# Sequence changes in a minibinder against a Rhodospirillaceae cyclase/dehydrase

The target was a cyclase/dehydrase from Rhodospirillaceae.

Target sequence: MARYHAERPVPFSADQMFDLVADVERYPEFVPWWTAARVTHTTPTLYHTTQSMGLGPVHLTFASETHLRRPERIHVTATGGGVRTLVLTWQFTPRPQGCLTRLDMTLEMTSPALDLLVGRLSREAARTLVEAFERRARAVYPRHGRLARPGLTRP

Starting binder sequence: DRRRDRLRRDLARLFERAVRTGDEEEFARDVERAFDRFEEEGGSEDGAVAIYQDAAAEYNRAYRRRR

Modelled complex:
Amino acid sequence: MARYHAERPVPFSADQMFDLVADVERYPEFVPWWTAARVTHTTPTLYHTTQSMGLGPVHLTFASETHLRRPERIHVTATGGGVRTLVLTWQFTPRPQGCLTRLDMTLEMTSPALDLLVGRLSREAARTLVEAFERRARAVYPRHGRLARPGLTRP
Amino acid sequence: DRRRDRLRRDLARLFERAVRTGDEEEFARDVERAFDRFEEEGGSEDGAVAIYQDAAAEYNRAYRRRR
């Protein structure tokens, strides 16, 4: 079972980063290995997702549960579709000029050879995800928007 | 860079083969060998992973366009 973590201070509020990460159906637009995501059921604190990720020709399609504590924490668990265990824990800690965005990730595949390869490919996955979300935040939030209120997306 | 281009070509062939055969174990072993060669030629592990991720992203975009 491989574990990865990354954290990065970003000039966006915890609410902004939380809302961006919670919008899982947008991941295929900017996360290179995410190929599909569909939210299938939602409550204020939980949603179910069918997600697909690609490692080139190897495709993983799995169901996941996402637990939400806005704005500070998103916890994702998944199994199935070749994945023995996937756990993602996002934390957004408020800072005076934004937030500290942290991701902890655990991944294990059912195939031993794939688990070894994925372990090697995923060494930087947490950092890559955090960086991708910061880049996405700069693209979708207004220029003054490190403290822009969530939900003000159409000036 | 010659070793980056070689790894890129190797991965393209391995991707096509994996689709044809469906053999994930063989694919994983073949990619590990390609990474090992790249690193023996002076490439970094981070470099190999980055090249793989670029190749996979191109493949994943084609996959998404099917739906």

All structures and effects on binding described here were computed, and none was measured experimentally.

1. The first round made the change Q53F in the binder's third helix, where Gln53 only grazed target Trp33 and Leu121. The predicted affinity improved, and this variant became the baseline. Phe53 packed against target Trp33, Leu121, Glu124 and Ala125, probably covering a largely nonpolar patch that glutamine had left open.

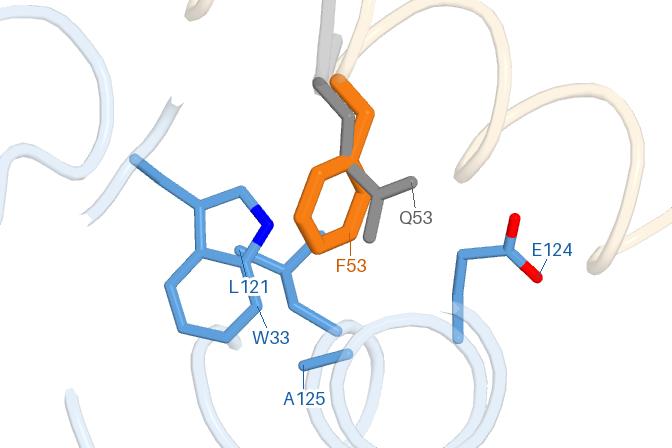
Q53F is shown with the old side chain in gray, the new one in orange, and target Trp33, Leu121, Glu124 and Ala125 in blue. Each close-up shows one of several predicted models, with close polar atoms joined by dashes; the text follows the consensus of the predictions, so the two can differ.

2. Y63E replaced binder Tyr63, late in helix 3, which had no consistent partner on the target. The swap left an equally good predicted binder, and the baseline was kept. Glu63 found no steady contact either, suggesting that the position contributed little here.

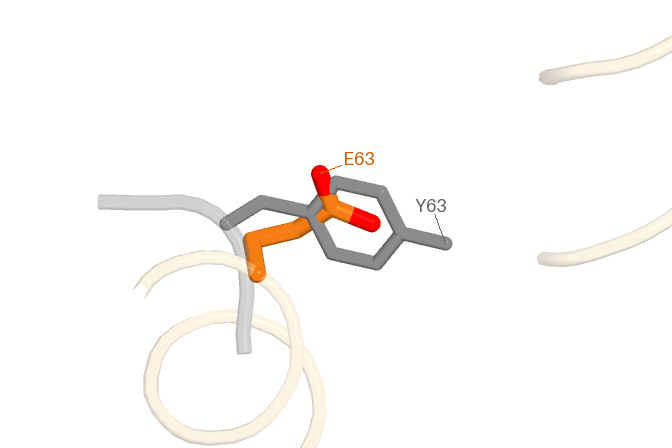
Y63E is shown with no target residue near enough to be drawn.

3. V49W altered binder Val49, which rested on target Leu121 and Glu124 from helix 3. Modelled binding came out far weaker than for the baseline. Trp49 additionally reached target Leu117 and Arg120, but binder Tyr52 lost its contact with target Leu121. The rigid indole may have crowded its neighbours despite touching more of the target.

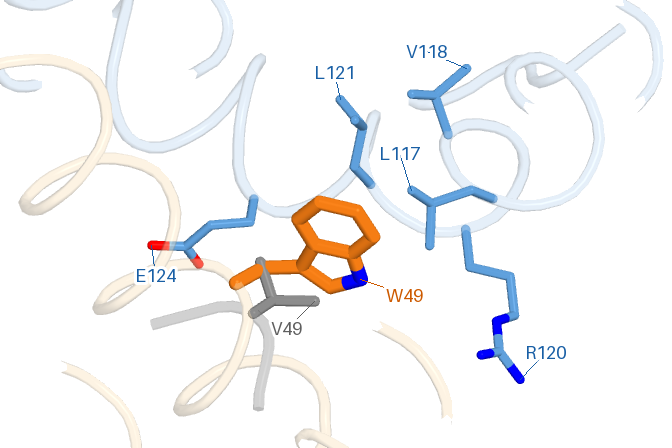
V49W is shown with target Leu117, Val118, Arg120, Leu121 and Glu124.

4. This round tested A28V+E32Q+F53N. In binder helix 2, Ala28 lay against target Ala113, Leu114 and Leu117, while Glu32 touched target Leu116 and formed a salt bridge with Arg120; binder Phe53 covered the target's Trp33 patch. The combination was a predicted setback. Val28 lost target Leu114, Gln32 lost the salt bridge, and Asn53 merely brushed target Trp33. Any of these losses could have been responsible.

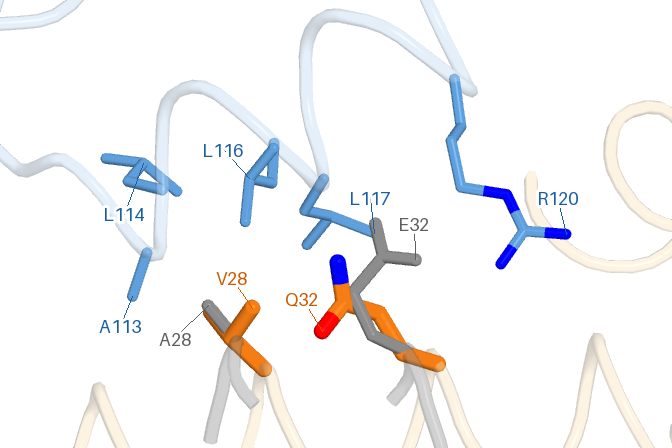
A28V+E32Q is shown with target Ala113, Leu114, Leu116, Leu117 and Arg120.

5. Before V31I+A56T+Y59W, binder Val31 met target Leu117, binder Ala56 grazed target Leu55 and Gly56, and binder Tyr59 lay over target Gly56 and Pro57. The computed affinity held steady, and the changes were not retained. Ile31 kept its contact, Thr56 hydrogen-bonded to the target's Gly56 backbone, and Trp59 lost target Pro57, so gains and losses may have cancelled.

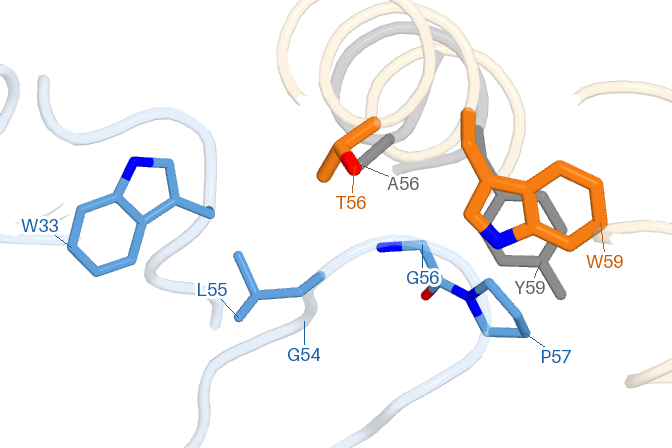
A56T+Y59W is shown with target Trp33 and Gly54 to Pro57.

6. Next came F15W+E25D+A28V+D46Y. Binder Phe15, in helix 1, covered target Gly56 and Pro57, and binder Glu25 hydrogen-bonded to target Ser111 and touched Ala113. Binder Ala28 sat against the target helix, while Asp46 had no steady partner. These changes left a weaker predicted binder. Trp15 kept its contacts and Tyr46 reached target Arg123, but Asp25 lost the hydrogen bond and Val28 again lost target Leu114, possibly because a branched side chain fitted poorly there.

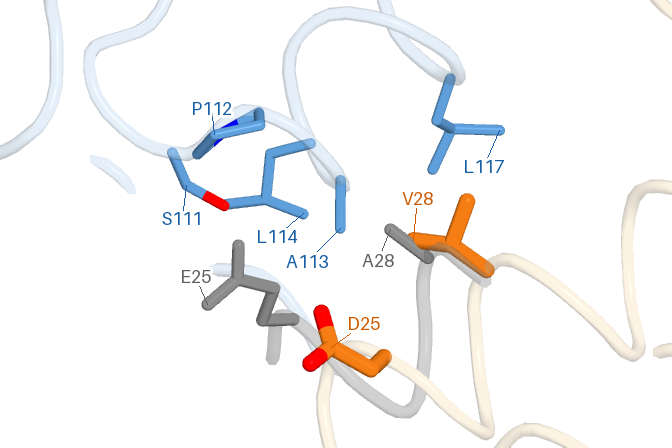
E25D+A28V is shown with target Ser111, Pro112, Ala113, Leu114 and Leu117.

7. In F27W+V49R+Y59T+N60W, binder Phe27 had touched target Pro57 and Val58, Val49 the target's Leu121 and Glu124, and Tyr59 its Gly56 and Pro57; binder Asn60 had hydrogen-bonded to the target's Pro32 backbone. Predicted binding came out about equal to the baseline, which stayed. Both tryptophans packed more widely, and Arg49, Thr59 and Trp60 bonded to the target backbone. These gains were perhaps offset because Arg49 approached the like-charged target Arg123 and binder Glu45 lost its salt bridge to target Arg120.

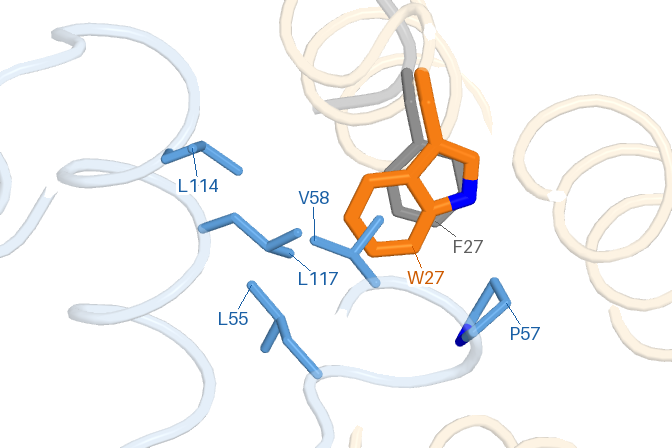
F27W is shown with target Leu55, Pro57, Val58, Leu114 and Leu117.

8. The changes here were F27I+A28M+R29I+Y52F. Binder Phe27 lay on target Pro57 and Val58, Ala28 met the target helix, and Arg29 skimmed its Ala113. Binder Tyr52 touched target Leu55 and Leu121 and hydrogen-bonded to the Leu55 backbone. The set was a large setback for predicted binding. Ile27 scarcely reached the target, Ile29 remained marginal, and Phe52 lost the hydrogen bond. Met28 traded target Ala113 and Leu114 for Pro57 and Val58, suggesting a disturbed fit of helix 2.

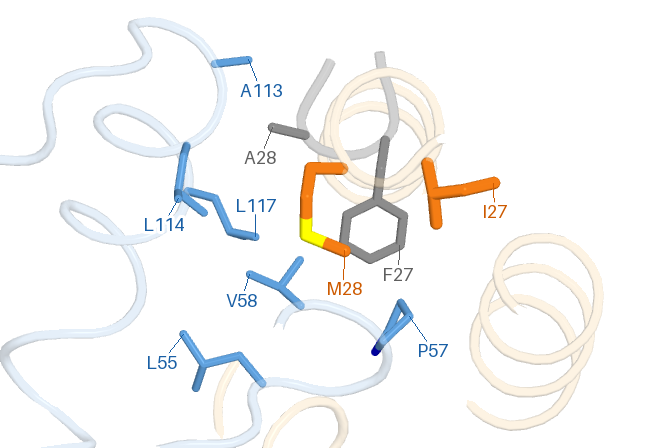
F27I+A28M is shown with target Leu55, Pro57, Val58, Ala113, Leu114 and Leu117.

9. F15Y+E45D+F53Q+R67I involved binder Phe15 on target Gly56 and Pro57, Glu45 paired with target Arg120, Phe53 on the target's Trp33 patch, and the unengaged terminal Arg67. The predicted affinity declined. Tyr15 kept its contacts, Asp45 paired with target Arg120 and Arg123, and Ile67 stayed free. Gln53 hardly met the target, making reversal of the first round the likeliest cause.

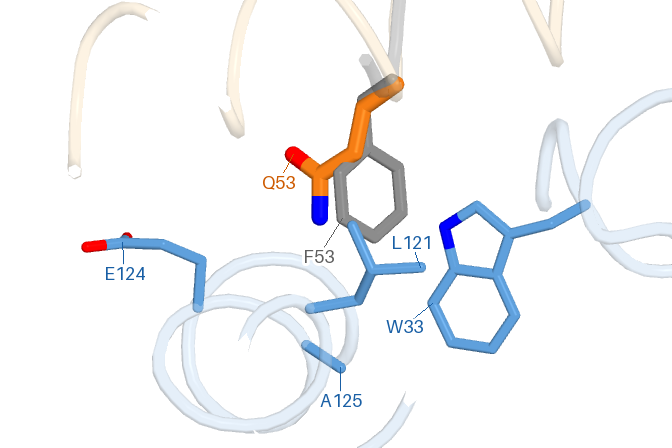
F53Q is shown with target Trp33, Leu121, Glu124 and Ala125.

10. E25D+Y59F+N60Q replaced binder Glu25, which contacted target Ser111 and Ala113; Tyr59, on target Gly56 and Pro57; and Asn60, bonded to the target's Pro32 backbone. The result was a stronger predicted binder and the new baseline. Asp25 kept both contacts, Phe59 retained only target Gly56, and Gln60 lost the hydrogen bond. Although binder Phe53 gained target Leu55, the contacts did not readily explain the improvement.

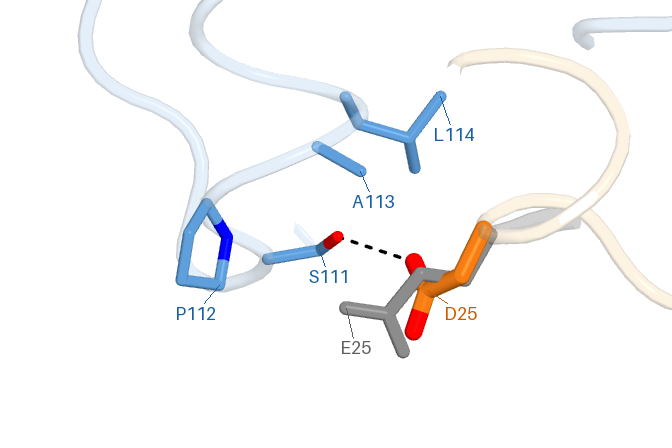
E25D is shown with target Ser111, Pro112, Ala113 and Leu114.

11. A28F+F35I+E45L altered binder Ala28, against target Ala113, Leu114 and Leu117; Phe35, on target Arg120; and Glu45, now only skimming target Arg120 and Arg123. Computed binding came out far weaker than for the baseline. The variant could not be placed reliably on the target, so its contacts were unknown. A ring in the small space of position 28 was one plausible cause.

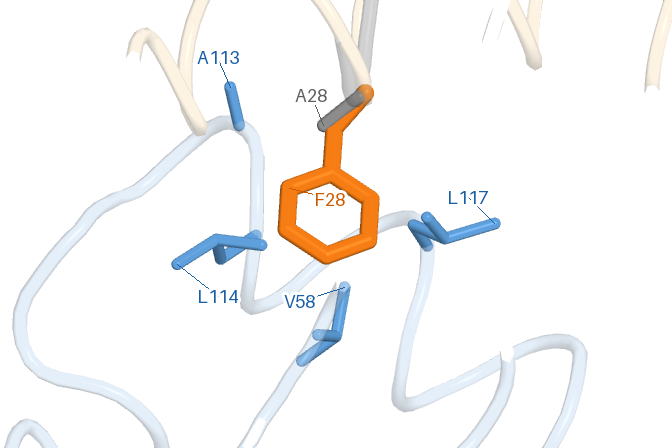
A28F is laid onto the earlier design's pose beside target Val58, Ala113, Leu114 and Leu117.

12. F15W+A28S+F59M revisited binder Ala28 on the target helix, together with binder Phe15 and Phe59, both touching the target loop at Gly56. The combination was a setback for modelled binding. Trp15 kept its contacts, but Ser28 lost target Leu114 and Met59 had no steady partner. A hydroxyl may have suited the nonpolar surface poorly, or the loop may have needed the lost ring.

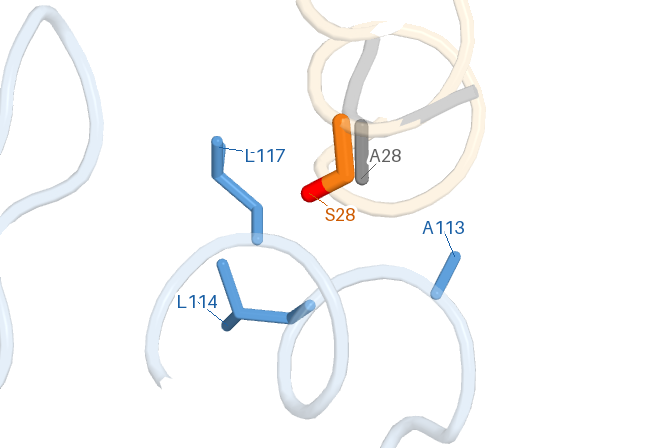
A28S is shown with target Ala113, Leu114 and Leu117.

13. This round introduced F27Y+E32R+V49T+F53L. Binder Phe27 had touched target Pro57, Val58 and Leu117, binder Glu32 had paired with target Arg120, and binder Val49 and Phe53 had shared target Leu121 and Glu124. The predicted affinity fell. Leu53 kept most of its patch, whereas Tyr27 lost target Leu117, Thr49 lost target Glu124, and Arg32 made no steady contact. Reversing the charge opposite target Arg120 probably contributed.

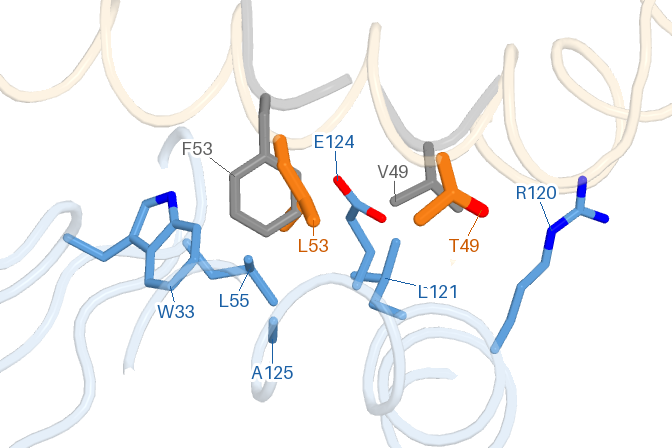
V49T+F53L is shown with target Trp33, Leu55, Arg120, Leu121, Glu124 and Ala125.

14. E24F+E41L+A57R replaced binder Glu24, which touched target Leu114, and binder Glu41 and Ala57, which lacked steady contacts. The swaps left an equally good predicted binder and were not carried forward. Phe24 added target Pro57 and Val58, Leu41 stayed free, and Arg57 brushed target Pro32. The extra packing apparently brought little net benefit.

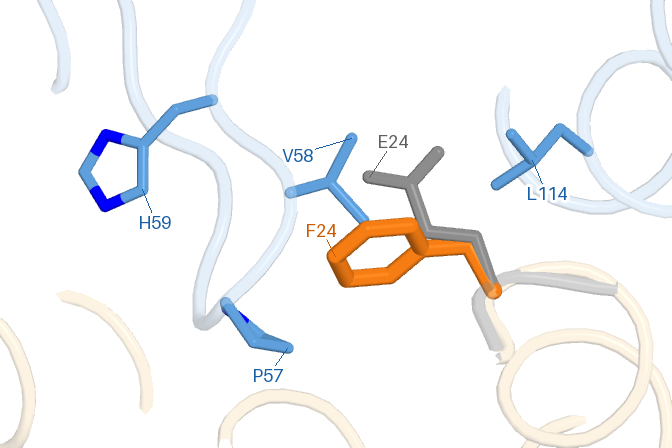
E24F is shown with target Pro57, Val58, His59 and Leu114.

15. Before V19A+V49A+Y52F+Y63E, binder Val19 grazed target Pro57, Val49 met target Leu121 and Glu124, Tyr52 bonded to the target's Leu55 backbone, and binder Tyr63 was unengaged. Predicted binding came out stronger, and the variant became the baseline. Ala49 kept both partners, Phe52 still packed against target Leu55 and Leu121, and binder Ala19 and Glu63 made only glancing contacts. The tyrosine's hydrogen bond was thus dispensable here. Smaller side chains may have let helix 3 settle more comfortably, although no single change could be credited.

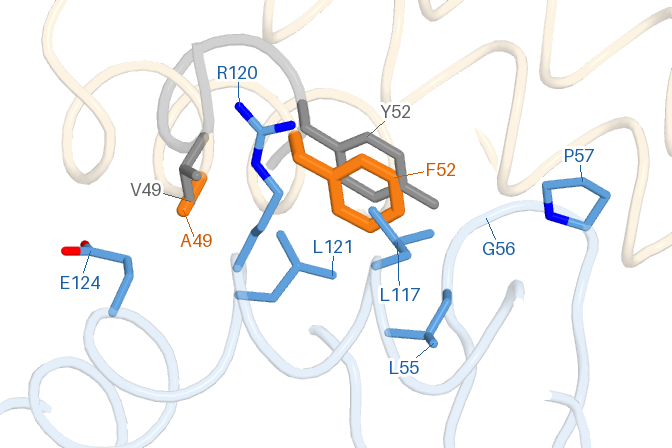
V49A+Y52F is shown with target Leu55 to Pro57, Leu117, Arg120, Leu121 and Glu124.

16. F15S+E32D+E45Q+D46W altered binder Phe15, on target Gly56 and Pro57, and three salt-bridging binder residues: Glu32 (to target Arg120), Glu45 (to Arg123) and Asp46 (to Arg123 and Arg127). The set was a predicted setback. Asp32 kept its bridge, but Gln45 disengaged, Trp46 merely rested on the arginines, and Ser15 lost target Gly56. Poorer charge pairing and reduced loop coverage were both plausible causes.

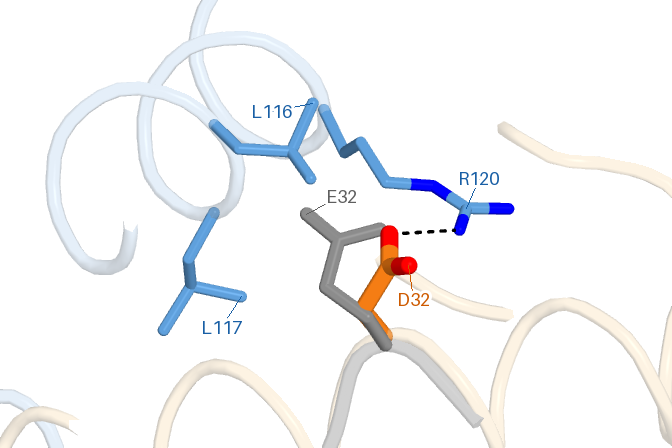
E32D is shown with target Leu116, Leu117 and Arg120.

17. F27M+F53I+A56S replaced binder Phe27, on target Pro57 and Val58; Phe53, on the target's Trp33 patch; and Ala56, which skimmed target Leu55 and Gly56. The computed affinity improved, giving a new baseline. Met27 kept both partners, and Ile53 retained target Trp33, Glu124 and Ala125 but not Leu121. Binder Ser56 and Gln60 both hydrogen-bonded to the target's Gly56 backbone, and binder Phe52 gained target Leu117. Satisfying that backbone while preserving most nonpolar packing may have produced the gain.

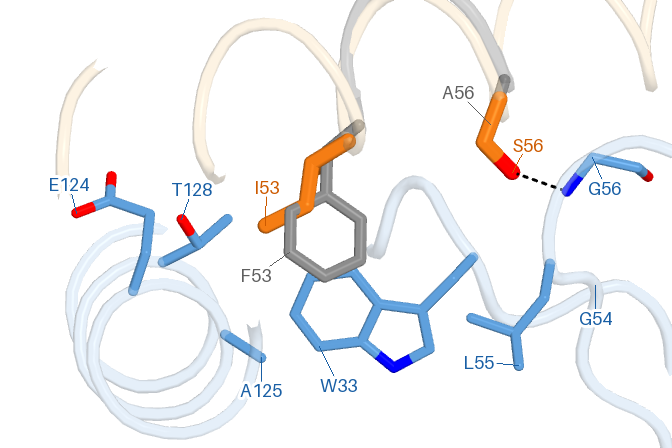
F53I+A56S is shown with target Trp33, Gly54 to Gly56, Glu124, Ala125 and Thr128.

18. E24R+S56Y+F59M+E63S changed binder Glu24, on target Val58; Ser56, bonded to target Gly56; Phe59, over target Gly56 and Pro57; and Glu63, now hydrogen-bonded to target His59. The swaps left a far weaker predicted binder. No trustworthy complex emerged from which to read contacts, but tyrosine may have been too large for a position so near the target backbone.

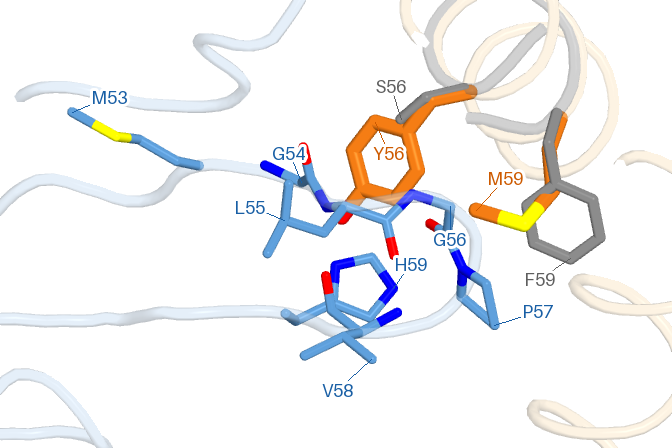
S56Y+F59M is laid onto the earlier design's pose beside target Met53 to His59.

19. D25E+A49V+F52Y+Q60N restored four starting residues. Binder Asp25 had hydrogen-bonded to target Ser111 and binder Gln60 to target Gly56, while binder Ala49 and Phe52 had packed around target Leu121. Modelled binding came out far weaker than for the baseline. Tyr52 regained its backbone bond, but Glu25 and Asn60 lost their hydrogen bonds. Val49 kept the same partners, yet binder Val31, Glu32 and Phe35 lost contacts with target Leu117 or Leu121, suggesting that added bulk on helix 3 loosened helix 2.

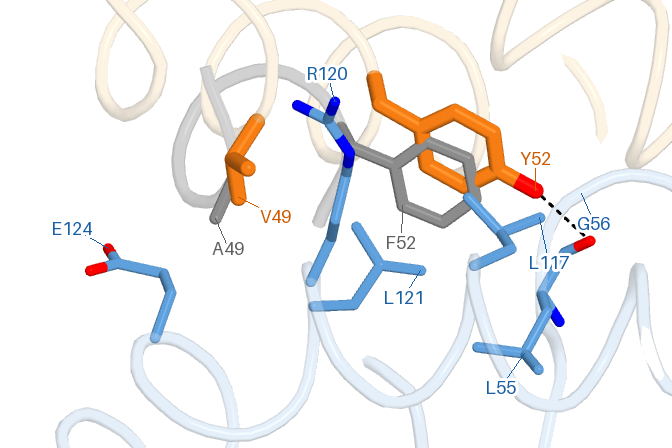
A49V+F52Y is shown with target Leu55, Gly56, Leu117, Arg120, Leu121 and Glu124.

The best design was that of round 17, carrying V19A+E25D+F27M+V49A+Y52F+Q53I+A56S+Y59F+N60Q+Y63E. Its interface was modelled with confidence, and it was predicted to bind far better than the starting design.

Final sequence: DRRRDRLRRDLARLFERAARTGDEDEMARDVERAFDRFEEEGGSEDGAAAIFIDASAEFQRAERRRR

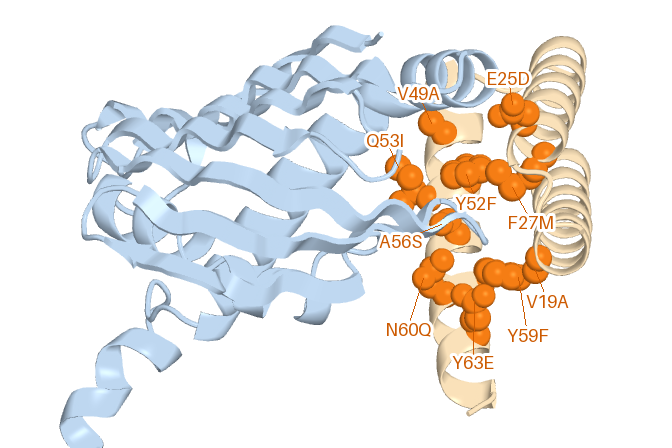
The final complex is shown with the target in pale blue, the binder in pale orange, and side chains differing from the start as orange spheres.

The predictions favored close nonpolar packing along the target helix from Ala113 to Ala125, supplied by binder Ala28, Val31, Phe35, Ala49 and Phe52, with phenylalanine or isoleucine at position 53 also covering target Trp33. Only Q53F was shown to help in isolation; the other preferences were largely inferred from combined changes and modelled contacts. The target's arginines were best met by acidic side chains, with binder Glu32, Asp36 and Glu39 facing Arg120 and binder Asp46 facing Arg123 and Arg127. Around target Gly56 to Val58, the predictions favored nonpolar cover from binder Phe15, Met27 and Phe59, and hydrogen bonds to the target backbone from binder Ser56 and Gln60.

They disfavored tryptophan at binder position 49, and every variant that replaced Ala28, put a polar amide at 53, removed the negative charge at 32 or placed tyrosine at 56. On the whole, they rewarded side chains that fitted the available space over those that simply reached more of the target.